# Designing a minibinder for a YiiD C-terminal domain-containing protein

Our target was a YiiD C-terminal domain-containing protein from a Bdellovibrionales bacterium.

Target sequence: MTTEQMLENINNKIPITQHMGLKVVECQLNEVSIAADFEKNRNHKMTAFGGSVATVLTLSCWAWITNYLDAQNLQNVEVSIHKCQIEYQKPIQQDFVATCYGTNDVESFNKMLLKKNKGRLHLTAEIKNNEGEVIVQFQGDFVAYKVN

Starting binder: SLVEYMKGYSKEEQLEFLKAFASEYLGDDENIQYYQEQIEDEMAGDDPDDFEDALEFLKDRIARR

Co-folded model of the target and the binder:
Amino acid sequence: MTTEQMLENINNKIPITQHMGLKVVECQLNEVSIAADFEKNRNHKMTAFGGSVATVLTLSCWAWITNYLDAQNLQNVEVSIHKCQIEYQKPIQQDFVATCYGTNDVESFNKMLLKKNKGRLHLTAEIKNNEGEVIVQFQGDFVAYKVN
Amino acid sequence: SLVEYMKGYSKEEQLEFLKAFASEYLGDDENIQYYQEQIEDEMAGDDPDDFEDALEFLKDRIARR
């Protein structure tokens, strides 16, 4: 799936994202990166709103799974987040990019989708500052399930 | 083998064993809830081979530590 196709997919399926100034920067099996506009996601303290930061991190993982499923030609599969944990290490005061590098741990996921119509993935994502330092860390458990 | 021994037990007894096994070897792992939910999903339904699959999942996660 191209970066433009992924952005359109996000905005069509999750209408609130249309208000967040998003751009899909990378959409590959080894990386999904989503950029967000600072001004549209700032709070009154001139830092990025923690809720927007969490949303973009979640979206990077959700998009990674969505792109993986498309690449595997797995149709009629819905993806939900089950649980996440976020550590905000430093404030964000500029446009930011959330990156999910994916996982190689897909064998169990694929097997469970075929066998039980439900699979789980544990994914991480991060935001780096301009110096390359990780300033927000995300972990999430996602559930994918077949729909008819 | 453990798999052969446990085949004589009910699915519920097998699941209780798997949860105890996960707690013993992975209980301090931050992802312990994820592993326990995974084996619950593995053991759902009537497939007699589910126990071996779930045990192999846990063994793989233990080996990665």

Nobody measured binding here; every structure and outcome came from a computer prediction.

## Candidate 1: E37W

Carrying E37W, the binder was predicted to bind less well than the incumbent, our starting design. On helix 3, E37 had hydrogen-bonded to the target's H82 and formed a salt bridge with its R120. Tryptophan brought bulk and no charge, probably a poor trade at this polar site, and the binder could no longer be placed reliably.

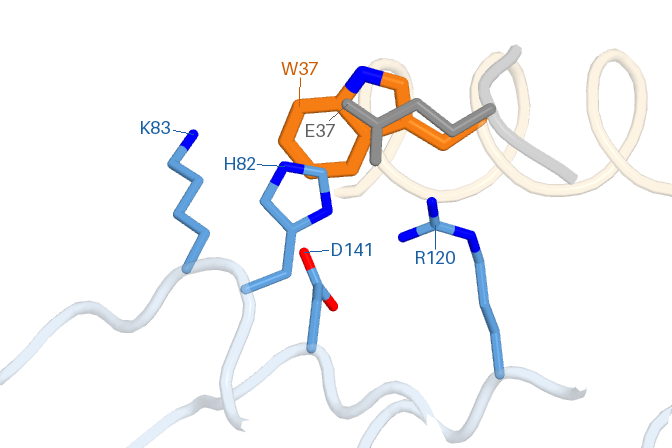
E37W beside target H82, K83, R120 and D141, with the old side chain gray, the new one orange and target residues blue. Each close-up shows one of several predicted models, with close polar atoms joined by dashes; the text follows the consensus of the predictions, so the two can differ.

## Candidate 2: Q38L, R61M, R64A

Together, Q38L, R61M and R64A underperformed the incumbent in the prediction. Residue 38 traded a hydrogen bond to the target's S108 for packing against R120. On helix 4, both salt bridges to the target's D105 disappeared. Losing those charge pairs may have outweighed new contacts elsewhere, but we couldn't separate the swaps.

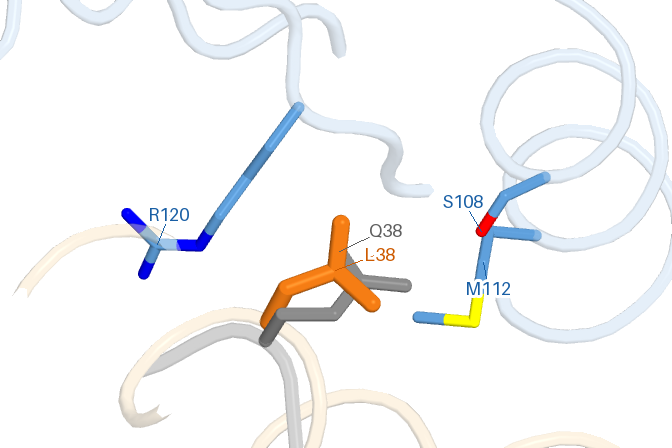
Q38L with target S108, M112 and R120.

## Candidate 3: E42W

We had reason to expect that E42W made binding neither stronger nor weaker. This helix 3 glutamate had rested on the target's M112 and paired with K115. Tryptophan gave up the salt bridge but spread across K111, M112, K115 and K116. Perhaps gain and loss cancelled. We kept the incumbent.

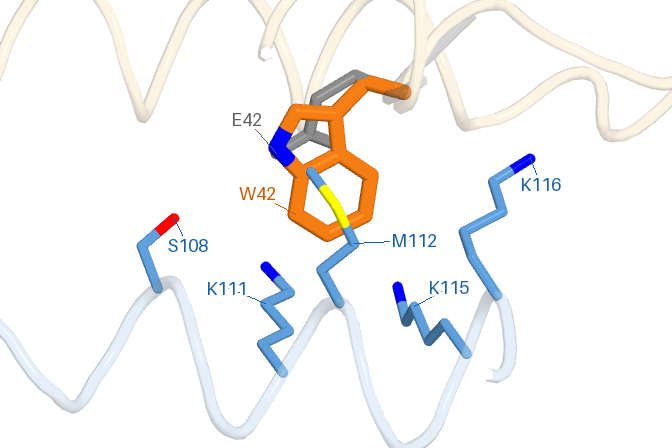
E42W with target S108, K111, M112, K115 and K116.

## Candidate 4: R64K

The R64K variant showed essentially unchanged predicted binding. Lysine preserved the salt bridge to the target's D105, so either positive side chain seemed to serve. The incumbent stayed.

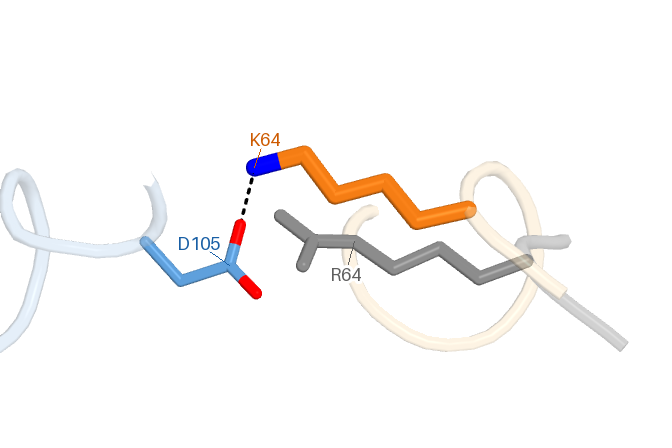
R64K with target D105.

## Candidate 5: E37R, D41F, R61M

With E37R, D41F and R61M, predicted binding went sharply downward. No dependable complex emerged, so consider what had been there. The binder's E37 and D41 had both paired with the target's R120, D41 also with K118, and R61 with D105. Removing those charges and aiming an arginine at a positive patch plausibly spoiled the match.

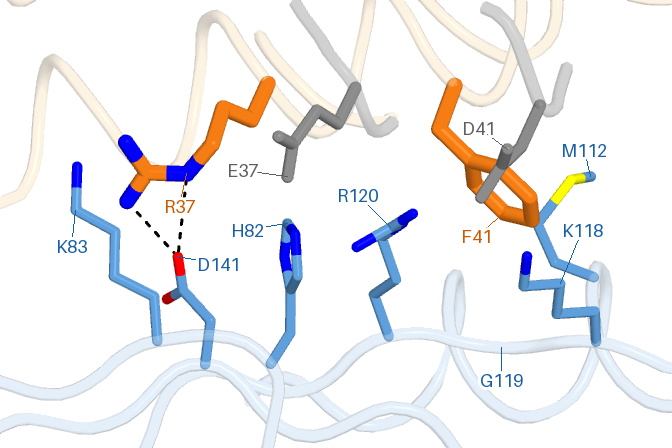
D41F and E37R near target H82, K118 and R120.

## Candidate 6: Q38V, A44D, R64K

Carrying Q38V, A44D and R64K, the binder improved in predicted binding and became the incumbent. Valine exchanged the hydrogen bond to the target's S108 for packing on R120, whose long stem offers a nonpolar surface. Loop residue 44 kept its backbone bond to the target's K116, and K64 still paired with D105.

Meanwhile, the target's K115 lost its salt bridge with the binder's E42 and gained one with D47. R64K alone had been neutral, which pointed toward the other swaps without singling either out.

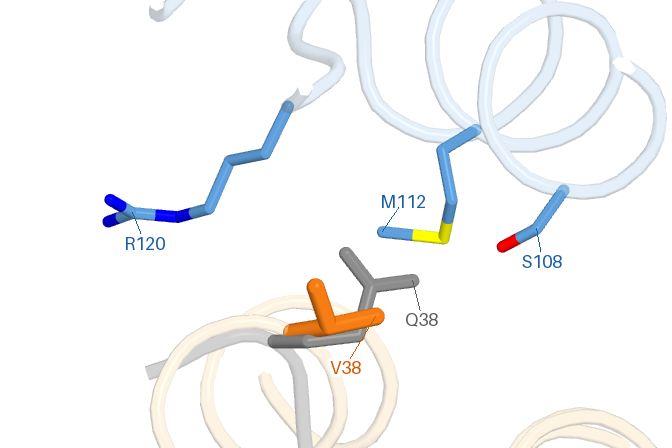
Q38V with target S108, M112 and R120.

## Candidate 7: D41E, D47M, E56H

The set D41E, D47M and E56H fell far below the incumbent in the prediction, and its position on the target became uncertain. D41 had bridged the target's K118 and R120, D47 had paired with K115, and E56 had made no lasting contact. Glutamate's extra length might have upset the bridging, or losing the charge at 47 might have mattered more.

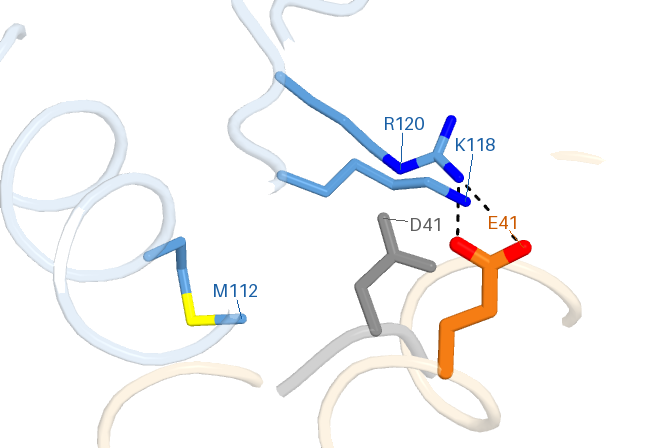
D41E with target M112, K118 and R120.

## Candidate 8: E42W

On this background, there was reason to expect that E42W strengthened binding, and it became part of the incumbent. Tryptophan retained hydrogen bonds to the target's S108 and, through its own backbone, K116, while extending the packing from M112 onto K111, K115 and K116. Lysine stems and methionine make a good bed for an aromatic ring.

Why did the same swap behave differently? Possibly because E42 had already lost its salt bridge to K115, leaving less to sacrifice.

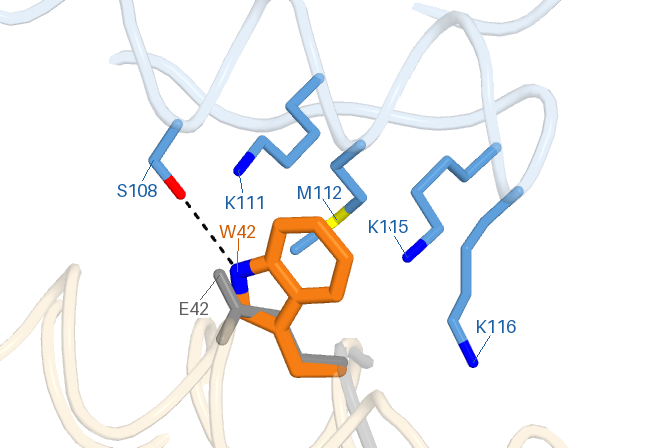
E42W with target S108, K111, M112, K115 and K116.

## Candidate 9: E30D, V38F, R61Y

The E30D, V38F, R61Y variant showed much poorer predicted binding. Residue 30 lost its faint touch on the target's Q139, and residue 61 let go of D105. Phenylalanine reached beyond R120 to S108 and M112, but the binder's E37 and D41 stopped packing on R120. The larger ring may have crowded its neighbors, though the lost salt bridge was another suspect.

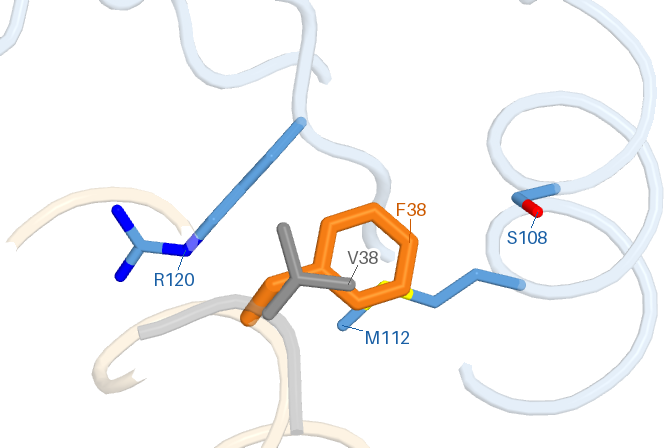
V38F with target S108, M112 and R120.

## Candidate 10: W42E, R61Q, K64R

For W42E, R61Q and K64R, the predicted direction was downward. Restoring glutamate surrendered the packing on the target's lysines. Q61 replaced a salt bridge to the target's D105 with a hydrogen bond, while R64 held D105 and also bonded to N104. Given candidate 8, losing the ring was the likeliest cause.

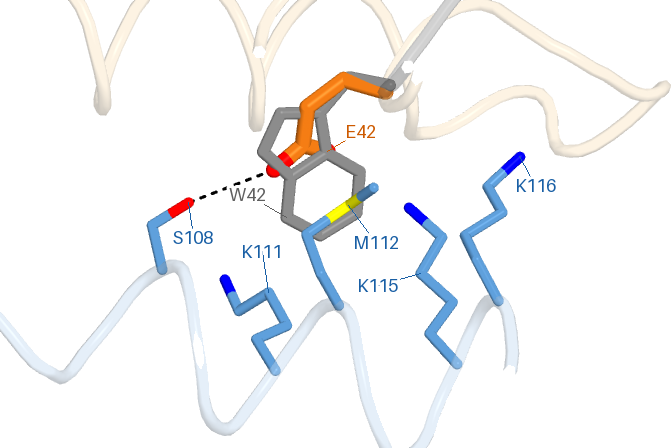
W42E with target S108, K111, M112, K115 and K116.

## Candidate 11: K19D, R61Q, K64R

Carrying K19D, R61Q and K64R, the binder was predicted to improve, and we had a new incumbent. Q61 again hydrogen-bonded to the target's D105, and R64 kept that salt bridge while adding packing and a bond to N104. The binder's D60 also no longer sat close to the like-charged D105.

Notice that W42 stayed this time, supporting our reading of candidate 10. Residue 19, on helix 2, had no steady contact before or after, though its charge reversal could have contributed.

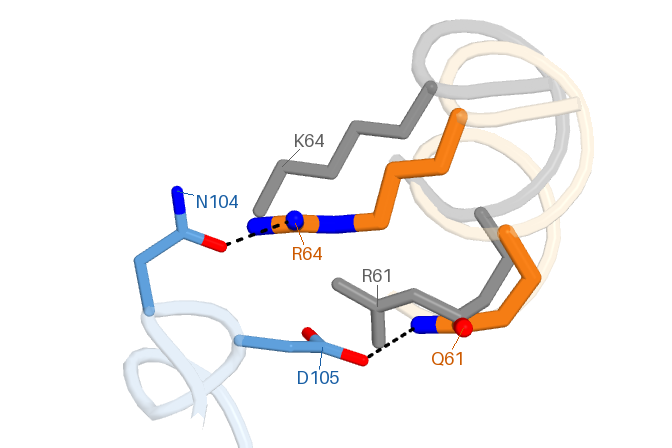
K64R and R61Q with target N104 and D105.

## Candidate 12: Y9K, N31I, Q33D

Y9K, N31I and Q33D roughly matched the incumbent in the prediction and were left behind. Residue 9 stayed out of contact. Isoleucine still leaned on the target's H122 but lost the hydrogen bond, while D33 turned a hydrogen bond with K83 into a salt bridge. Either this edge was tolerant or the effects offset each other.

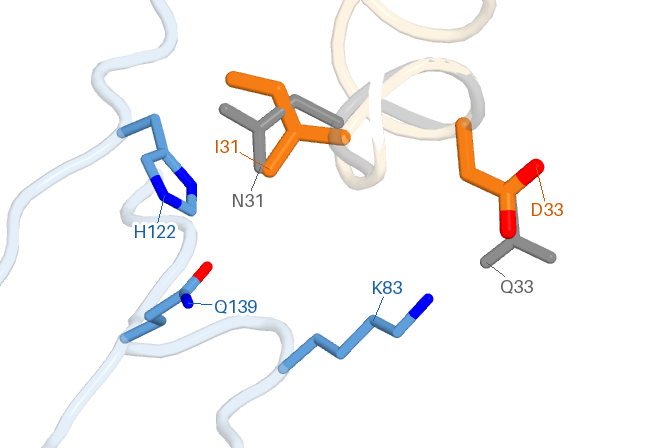
N31I and Q33D with target K83, H122 and Q139.

## Candidate 13: D44Q

We could expect D44Q to leave binding about the same, so D44 stayed. The hydrogen bond to the target's K116 came from the binder's backbone, which presumably explained why the side chain mattered little.

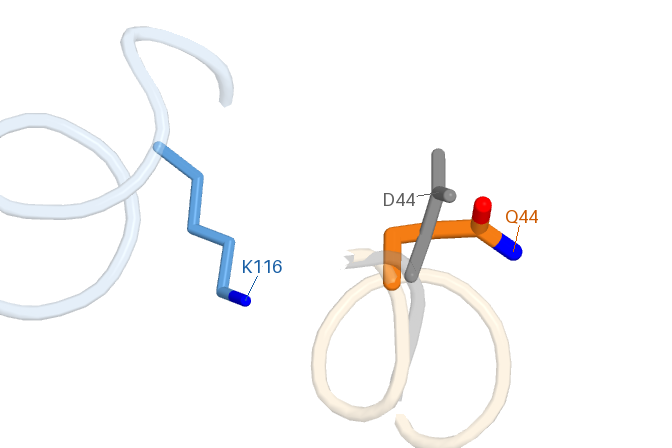
D44Q with target K116.

## Candidate 14: Y34F, D44I, Q61E

The Y34F, D44I, Q61E variant showed poorer predicted binding. Phenylalanine preserved helix 3's packing on the target's R120, L121, H122 and D141, but without the hydroxyl it lost the hydrogen bonds to the R120 and H122 backbone. I44 kept its backbone bond. E61 put a negative charge beside the target's D105, where glutamine had hydrogen-bonded. Both the missing hydroxyl and the repulsion were plausible costs.

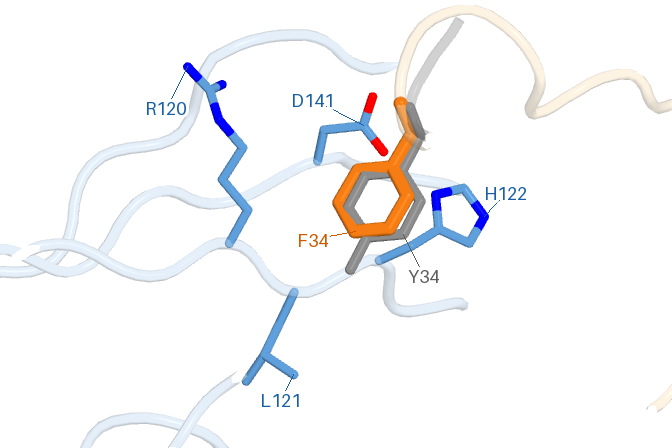
Y34F with target R120, L121, H122 and D141.

## Candidate 15: M43F

With M43F, predicted binding moved downward. Neither side chain at this helix 3 position made steady contact, and the binder's D44 even gained a salt bridge to the target's K118. The contacts didn't explain this one.

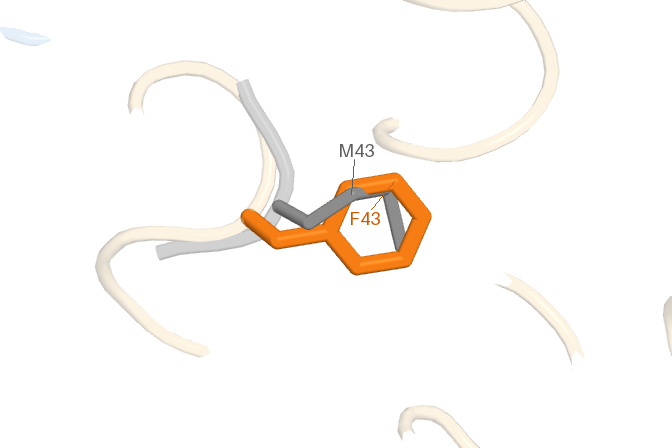
M43F, with no target residue near enough to draw.

## Candidate 16: N31H, D50E, Q61M

Carrying N31H, D50E and Q61M, the binder was greatly impaired in predicted binding. Histidine kept the contacts with the target's H122 and added a hydrogen bond to Q139. But E50, despite keeping its charge, lost the salt bridge to K116, and M61 merely rested against D105. The binder's D47 also released K115, and R64 released N104. Those polar losses probably outweighed the gain.

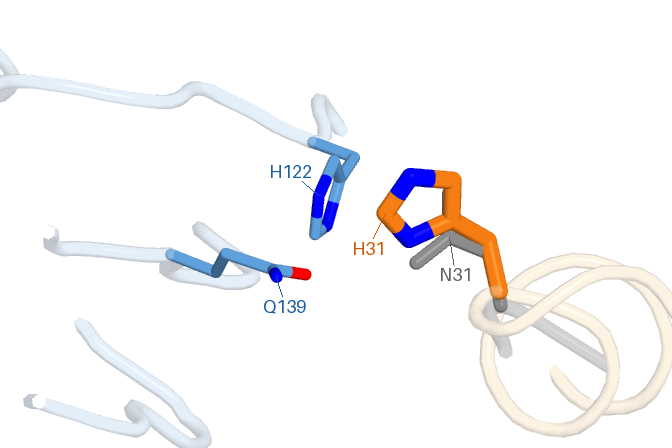
N31H with target H122 and Q139.

## Candidate 17: W42S, D53A, R64N

W42S, D53A and R64N badly underperformed the incumbent in the prediction. Serine kept only the packing on the target's M112. On helix 4, alanine abandoned the salt bridges to K111 and K115, and asparagine lost N104 and D105. Several apparent anchors went at once, so we couldn't divide the blame.

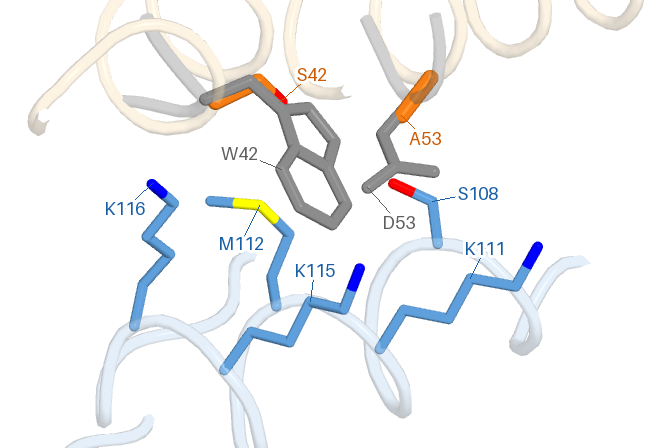
W42S and D53A with target S108, K111, M112, K115 and K116.

## The resulting design

Candidate 11 was our overall best, with a confidently modelled interface and far better predicted binding than the start. It carried K19D, Q38V, E42W, A44D and R61Q, with position 64 back at arginine.

Final binder: SLVEYMKGYSKEEQLEFLDAFASEYLGDDENIQYYQEVIEDWMDGDDPDDFEDALEFLKDQIARR

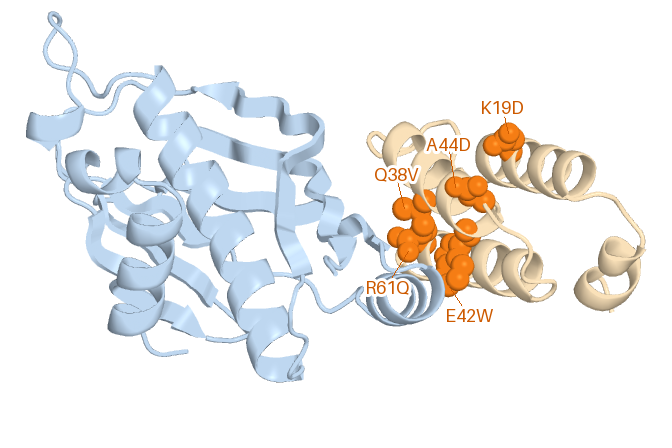
The final complex, with the target pale blue, the binder pale orange and side chains differing from the start as orange spheres.

## What this target wanted

So what did the predictions favor? First, acidic binder residues facing the target's positive patch: E37 toward R120 and H82, D41 toward K118 and R120, and D47, D50 and D53 toward K111, K115 and K116. Second, well-fitted packing: tryptophan at 42 across M112 and the lysine stems, a compact valine at 38, and tyrosine at 34, bonded to the target's backbone. Third, hydrogen-bond donors facing the target's N104 and D105, with glutamine at 61 and a positive side chain, finally arginine, at 64. Binder positions 31, 33 and 44 looked more forgiving.

The predictions disfavored tryptophan at 37, phenylalanine at 43 and shrinking W42. They also went against candidates that stripped or lengthened the interface acids, enlarged residue 38, removed the hydroxyl at 34, or made 61 acidic or hydrophobic. Those swaps came in groups, so those warnings remained less certain.